The target was a bacterial VRR-NUC domain-containing protein.

Target sequence: MLESKIEAKVTEYAKKQGLLVYKFTSPNNKGVPDRIFIYKGNVFFIEFKSARGRFSKLQKFTIEQIKNNSIAVYTVRNVQHGIRIIKNYVDREKLY

Starting minibinder sequence: SKEEERQEKIRETEKAIRNHEKLQRGLQRLVKKNDAKVADPKTSKEFKKLLRDSSEILEQLFDKLEKVIELLEKILKKLKQ

The predicted pose of the binder on its target:
Amino acid sequence: MLESKIEAKVTEYAKKQGLLVYKFTSPNNKGVPDRIFIYKGNVFFIEFKSARGRFSKLQKFTIEQIKNNSIAVYTVRNVQHGIRIIKNYVDREKLY
Amino acid sequence: SKEEERQEKIRETEKAIRNHEKLQRGLQRLVKKNDAKVADPKTSKEFKKLLRDSSEILEQLFDKLEKVIELLEKILKKLKQ
Repeated sequence: MLESKIEAKVTEYAKKQGLLVYKFTSPNNKGVPDRIFIYKGNVFFIEFKSARGRFSKLQKFTIEQIKNNSIAVYTVRNVQHGIRIIKNYVDREKLY
Repeated sequence: SKEEERQEKIRETEKAIRNHEKLQRGLQRLVKKNDAKVADPKTSKEFKKLLRDSSEILEQLFDKLEKVIELLEKILKKLKQ
């Protein structure tokens, strides 16, 4: 499945659940997560890739620095994985 | 009640702003760590370039978070009217 189609489906689901979703990508923003998601004040990022999509050396390095600084960044390669991440945030707010 | 819902949305929006500001501070610390490594004479020329290029991306991410904060502040202003 194309990366853009995965992104569109996950974003549509997130908006239906009441998340705020903002696009971060611009033409020269390599290594920056694609979208930021906000739910009940919680903030996380998703970087979308096709199943076999590759990261440049710079992207790998930068994403790893961000993750090692306790910033919630997820790499999503299929729609079901993205939906599972969003459900975890939605369900967590129900339980707590 | 509608007033309780409005107050809850205010709290959530304020929390979102604080969490974005926390992210910005984390990005600044990362850039400072990169700068220290660039200043280290033991760091290879190739690794210095990688660190500088990564810091540029982190600074662009910082700037994008600032724009999201601006949007959240507009939402907050509307909620408080």

All structures and effects on binding described here were inferred by computation, not observed in experiments.

The first mutant combined E12R and L72E in the binder and ranked far lower than the starting design, which remained the incumbent. E12 had formed a salt bridge with target K40, whereas arginine placed a like charge beside it. L72 had packed against target I38, a hydrophobic contact that glutamate did not maintain. Either change could have contributed.

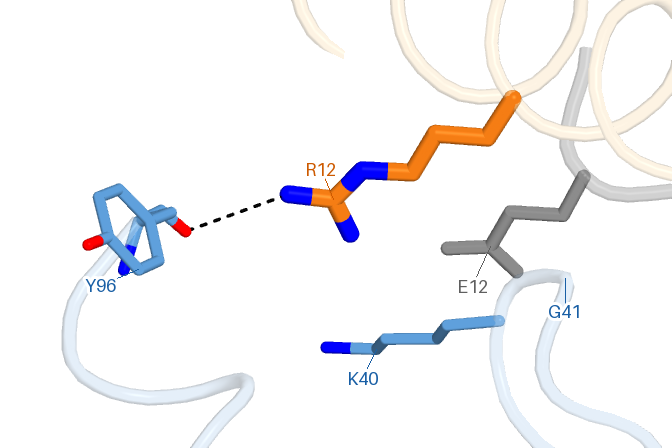
E12R near target K40 and G41, with the old side chain in gray, the new one in orange and target residues in blue. Here and below, any dashes link polar atoms that lie close in one sampled model; the discussion ignores those that don't recur across predictions.

With L58W, in the binder's second helix, the modelled interface deteriorated sharply. Tryptophan kept the leucine's contacts with target T62 and I66 and added a hydrogen bond to Q65. However, binder S54 lost its hydrogen bond to T62, and binder H20 left target I36 and V43, suggesting that the large ring disturbed the fit elsewhere.

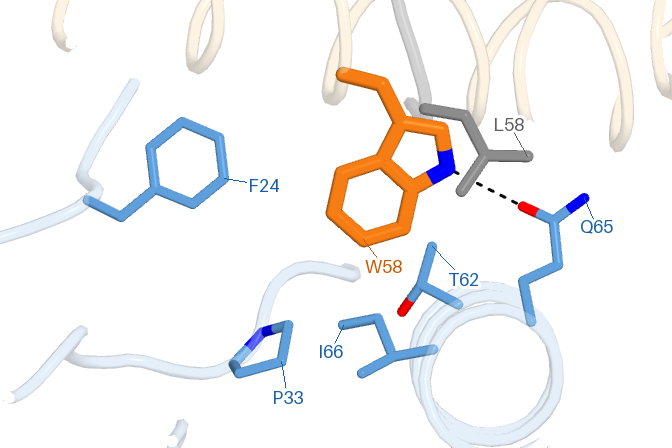
L58W with target T62, Q65 and I66.

Q60H left the ranking essentially unchanged and was not retained. The glutamine had only grazed target N29, and histidine made similarly faint contact with T25 and P27, consistent with a peripheral position.

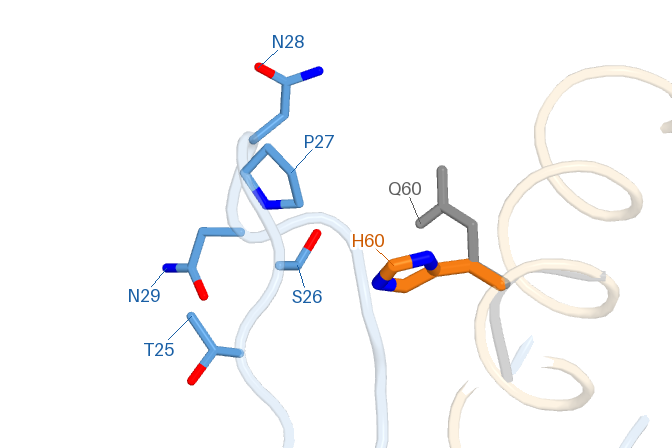
Q60H beside the target loop from T25 to N29.

The L65F mutant ranked lower than the incumbent. In the second helix, leucine had rested against target F24 and F45; phenylalanine kept F45 but exchanged F24 for I36. Although the backbone of binder G26 gained a hydrogen bond to target N69, binder L23 lost target F45 and binder L72 lost target I38. The ring may have crowded this hydrophobic patch.

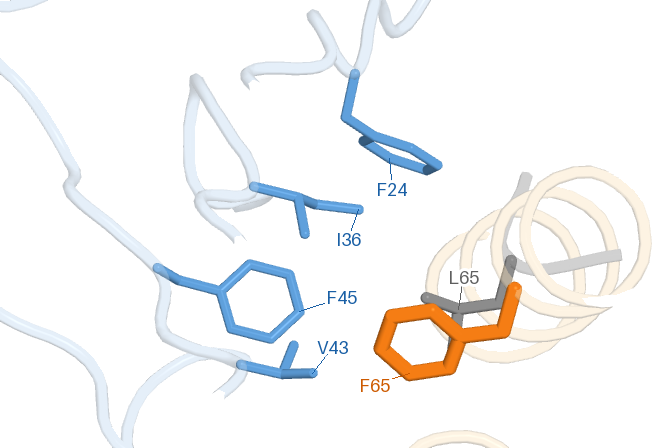
L65F among target F24, I36, V43 and F45.

When L23N and K64I were introduced together, the modelled interface deteriorated. Binder L23 had packed against target V43, F45 and I71, of which the polar asparagine retained only I71. Isoleucine at position 64 gave up the lysine's packing and backbone hydrogen bond with target F24 and touched Y22 instead. The binder also shifted on the target, and the effects of the two substitutions could not be separated.

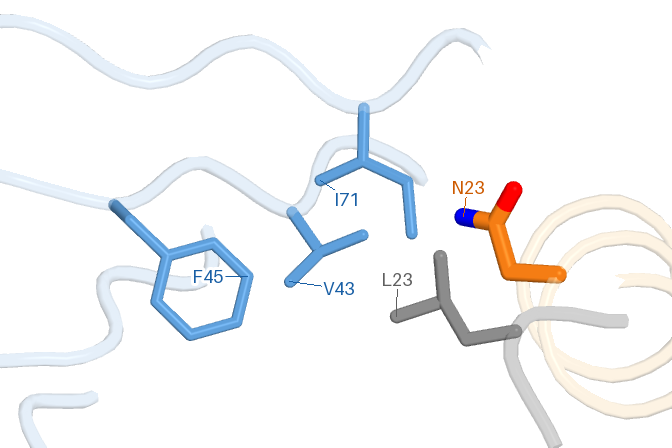
L23N facing target V43, F45 and I71.

L50F ranked far lower. In the second helix, the leucine had lain against target L58 and F61, but the mutant could not be placed on the target reliably. An aromatic ring may have been too bulky here, although there were no dependable contacts with which to check this.

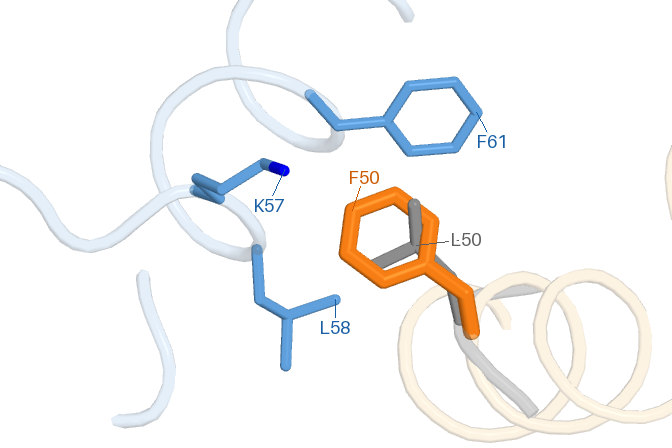
L50F near target K57, L58 and F61.

The modelled interface improved with L71K, and this mutant became the incumbent. Both leucine and lysine, near the end of the second helix, packed against target Y22, so the contacts did not explain the gain. One possibility was that lysine could lay its hydrocarbon stem on the ring while presenting its charge to water.

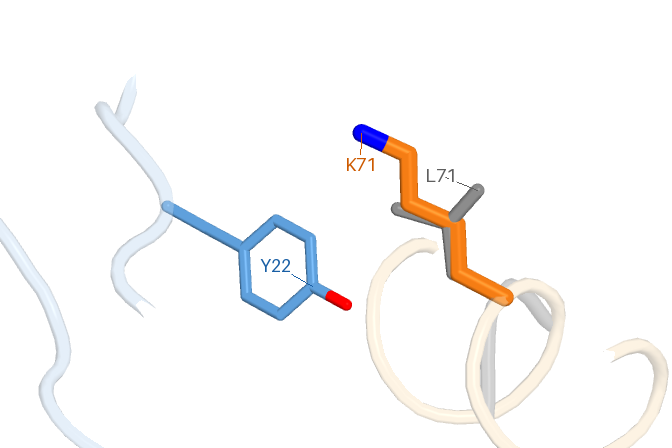
L71K beside target Y22.

A mutant carrying H20Q and L27K, both in the first helix, ranked lower. Histidine had packed against target I36, I38 and V43, and L27 had brushed target I71; neither replacement made a persistent contact. Binder L23, K71 and L72 also lost packing, and new contacts, including a salt bridge from binder E8 to target K40, did not compensate. Polar side chains probably suited this hydrophobic surface poorly, though neither was tested alone.

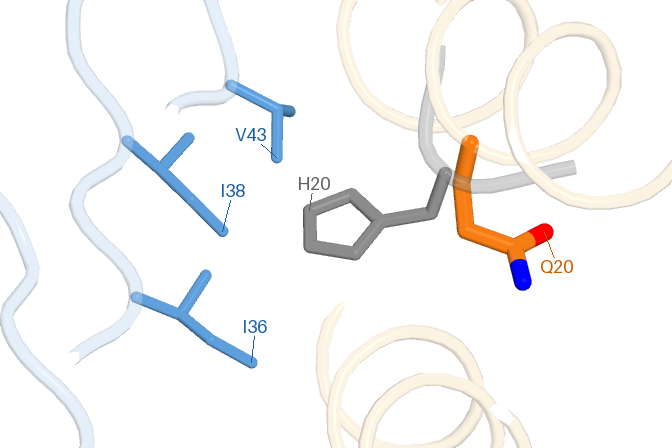
H20Q facing target I36, I38 and V43.

S54Y caused a large drop in rank. The serine, in the second helix, had packed against target F61 while hydrogen bonding to T62 and Q65. No reliable binding arrangement emerged for the mutant, plausibly because tyrosine could not fit where a small hydroxyl-bearing side chain had sat close to the target helix.

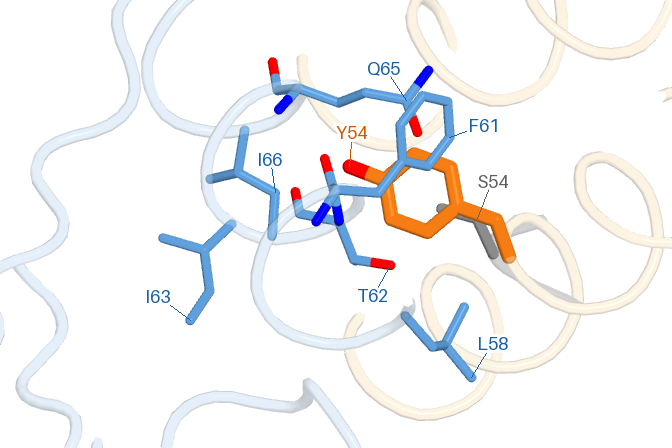
S54Y, overlaid on the earlier design's pose, with target F61, T62 and Q65.

The modelled interface also deteriorated markedly with N19Y. From the first helix, asparagine had hydrogen bonded to the backbone of target G41; tyrosine packed against V43 instead. Binder E12, A16 and H20 lost packing with target K40, G41 and I36, respectively, suggesting that the short amide had helped seat this helix against the loop.

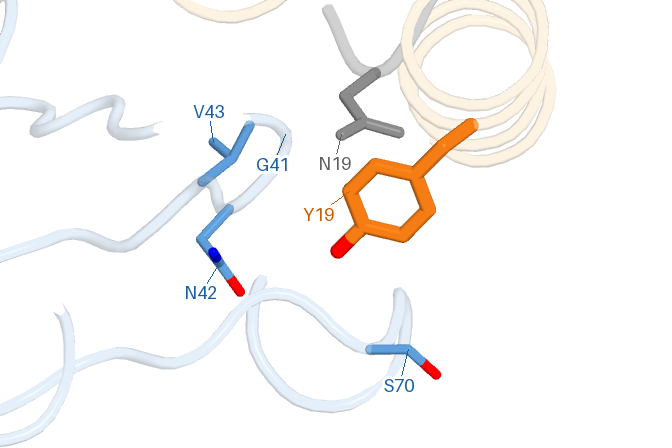
N19Y near target G41, N42 and V43.

I57A ranked about level with the incumbent and was not kept. Isoleucine had touched target K30, V32, L58 and T62, whereas alanine reached only K30. Binder L61 gained contact with target V32, and binder L50 with target K57, which may have offset the loss.

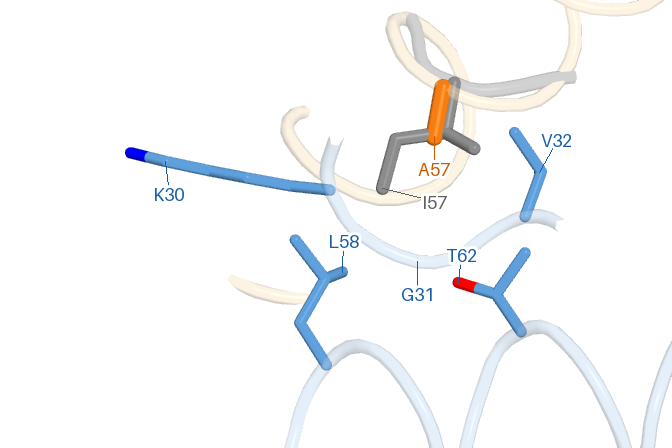
I57A with target K30, V32, L58 and T62.

L23I ranked higher and was carried forward alongside L71K. Isoleucine preserved the leucine's packing against target V43, F45 and I71. Nearby, the backbone of binder G26 gained a hydrogen bond to target N69, while binder L30 lost contact with target I66. The different branching may have seated the first helix more favourably without sacrificing hydrophobic character.

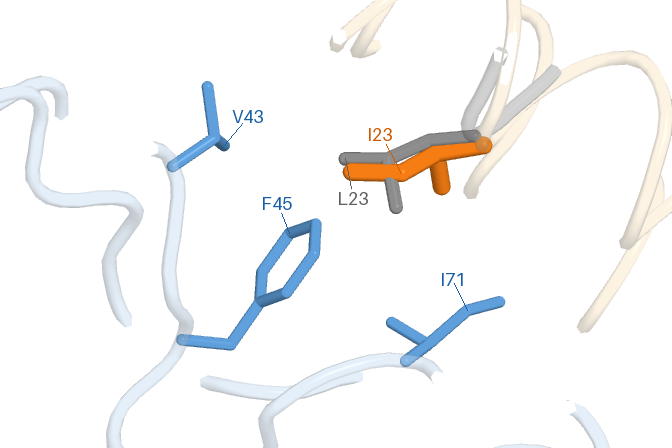
L23I against target V43, F45 and I71.

Pairing L27Y with E46W produced a mutant that ranked far lower. Binder L27 had lightly touched target I66, N69 and I71, and binder E46 had formed a salt bridge with target K57. The mutant's position on the target was too uncertain to interpret; added bulk, loss of the charge pair or both could have been responsible.

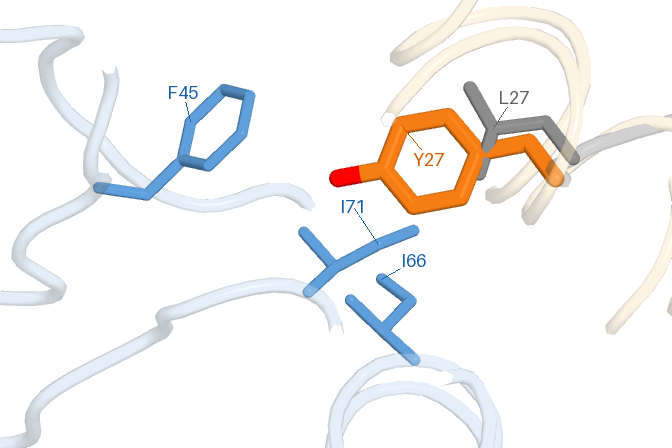
L27Y, overlaid on the earlier design's pose, with target F45, I66 and I71.

The ranking held steady with L30I, which was not adopted. Isoleucine kept the leucine's contacts with target Q65 and N69 and added I66, but the hydrogen bond between the binder G26 backbone and target N69 disappeared. These changes may have cancelled out.

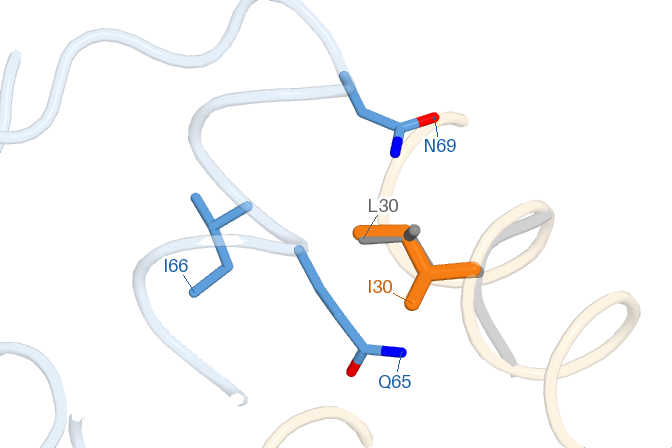
L30I beside target Q65, I66 and N69.

E12N likewise made no appreciable difference, and the incumbent stood. By this stage binder E12 packed against target K40 without its original salt bridge, and asparagine did the same. A negative charge therefore appeared dispensable here.

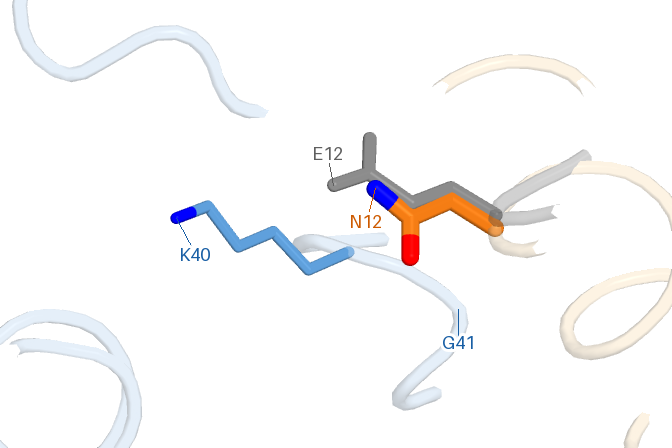
E12N near target K40 and G41.

For L51N, the modelled interface was about as good as before, and the substitution was set aside. Asparagine retained the leucine's contact with target F61, while binder N19 gained contact with target V43. Position 51 apparently did not require a hydrophobic side chain.

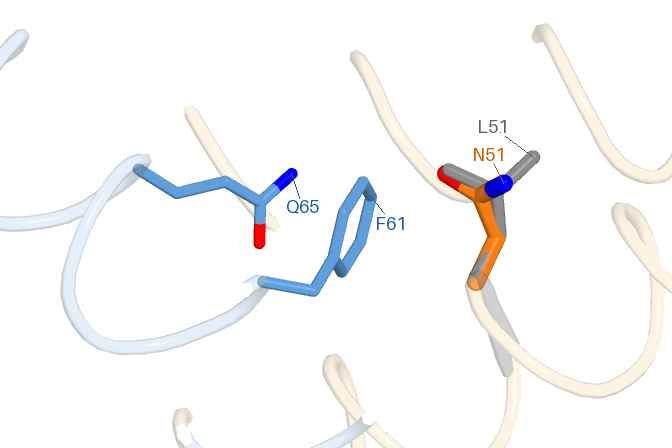
L51N with target F61 and Q65.

The combination of E12Y and K71W ranked on a par with the incumbent and did not replace it. Tyrosine packed against target K40 as glutamate had. Tryptophan kept the lysine's contact with target Y22 and extended to L20, and binder K15 gained a hydrogen bond to target N42. The extra contacts brought no net predicted benefit.

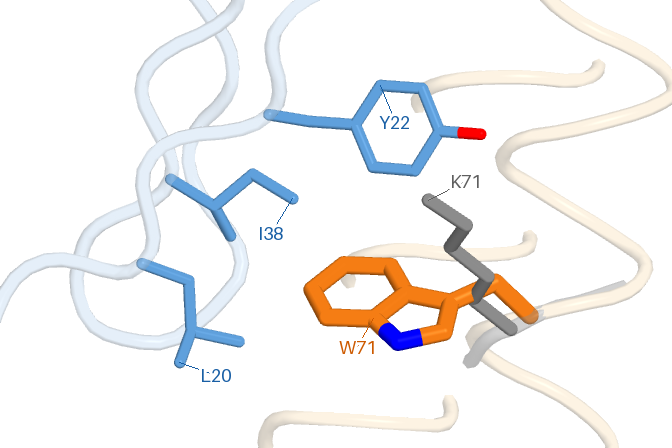
K71W near target L20, Y22 and I38.

With H20I and K64Q together, the modelled interface improved, giving a new incumbent. Histidine had packed against target I38 and V43; isoleucine contacted I36 and V43. Glutamine kept the lysine's packing on target F24 but hydrogen bonded to the T25 backbone instead of N29. Binder V68 also reached target I36. Better hydrophobic matching and the new backbone bond were both plausible causes, but neither substitution was isolated.

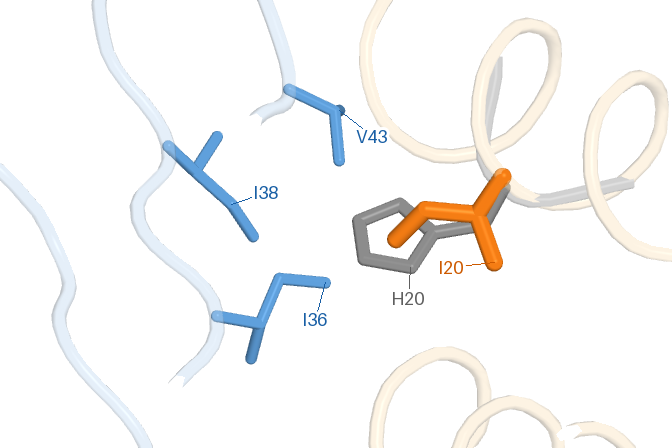
H20I against target I36, I38 and V43.

L30M combined with L58M ranked about the same as the incumbent and was not retained. Binder M30 added target I66 to the leucine's contacts with Q65 and N69, while binder M58 kept target T62 and exchanged I66 for Q65. The hydrogen bond from binder G26 to target N69 was lost. Flexible methionines seemed to be accommodated where the bulkier tryptophan at position 58 had not been.

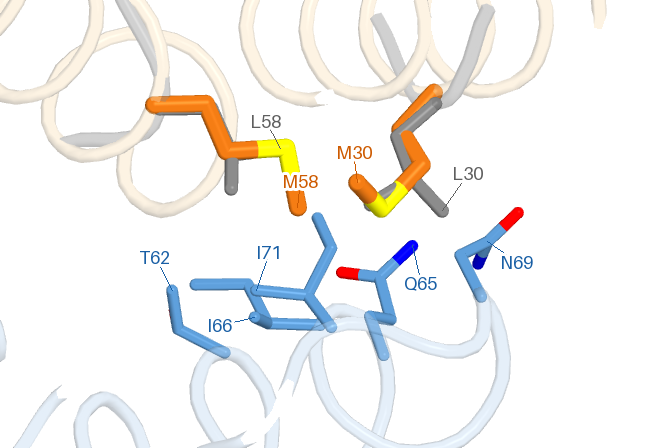
L30M and L58M with target T62, Q65, I66 and N69.

The best design overall carried H20I, L23I, K64Q and L71K. It ranked far higher than the starting design, and its interface was predicted with confidence.

Final sequence: SKEEERQEKIRETEKAIRNIEKIQRGLQRLVKKNDAKVADPKTSKEFKKLLRDSSEILEQLFDQLEKVIEKLEKILKKLKQ

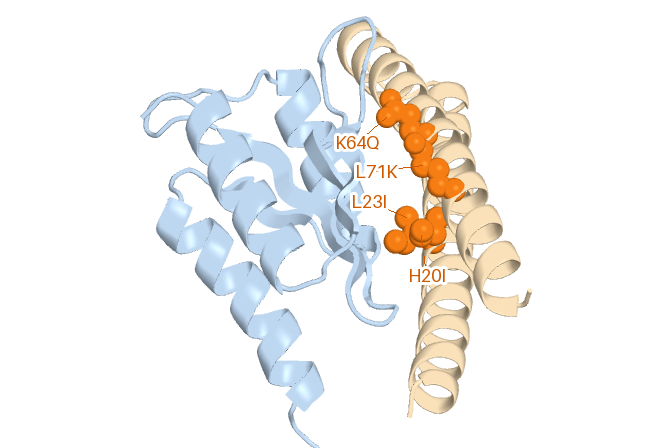
The final complex, with the target in pale blue, the binder in pale orange and side chains that differ from the start as orange spheres.

Overall, the predictions favoured medium-sized aliphatic side chains against the target's hydrophobic strand surface, formed by Y22, F24, I36, I38, V43 and F45. Binder I20, I23, L61, L65, V68 and L72 covered this surface, with K71 preferred over leucine beside target Y22. Along the target helix, binder F47 and L50 packed on F61, binder L58 on T62 and I66, and binder L30 on Q65 and N69.

The favoured polar contacts came from binder S54, bonded to target T62 and Q65, and from binder N19 and Q64, bonded to the backbones of target G41 and T25. Binder positions 12, 30, 51, 57 and 60 tolerated some variation.

The predictions argued most clearly against aromatic replacements at binder positions 19, 50, 54, 58 and 65. With less certainty, because the substitutions came in pairs, they also disfavoured polar replacements at 20, 23 and 72, a positive charge facing target K40, and large rings at 27 or 46.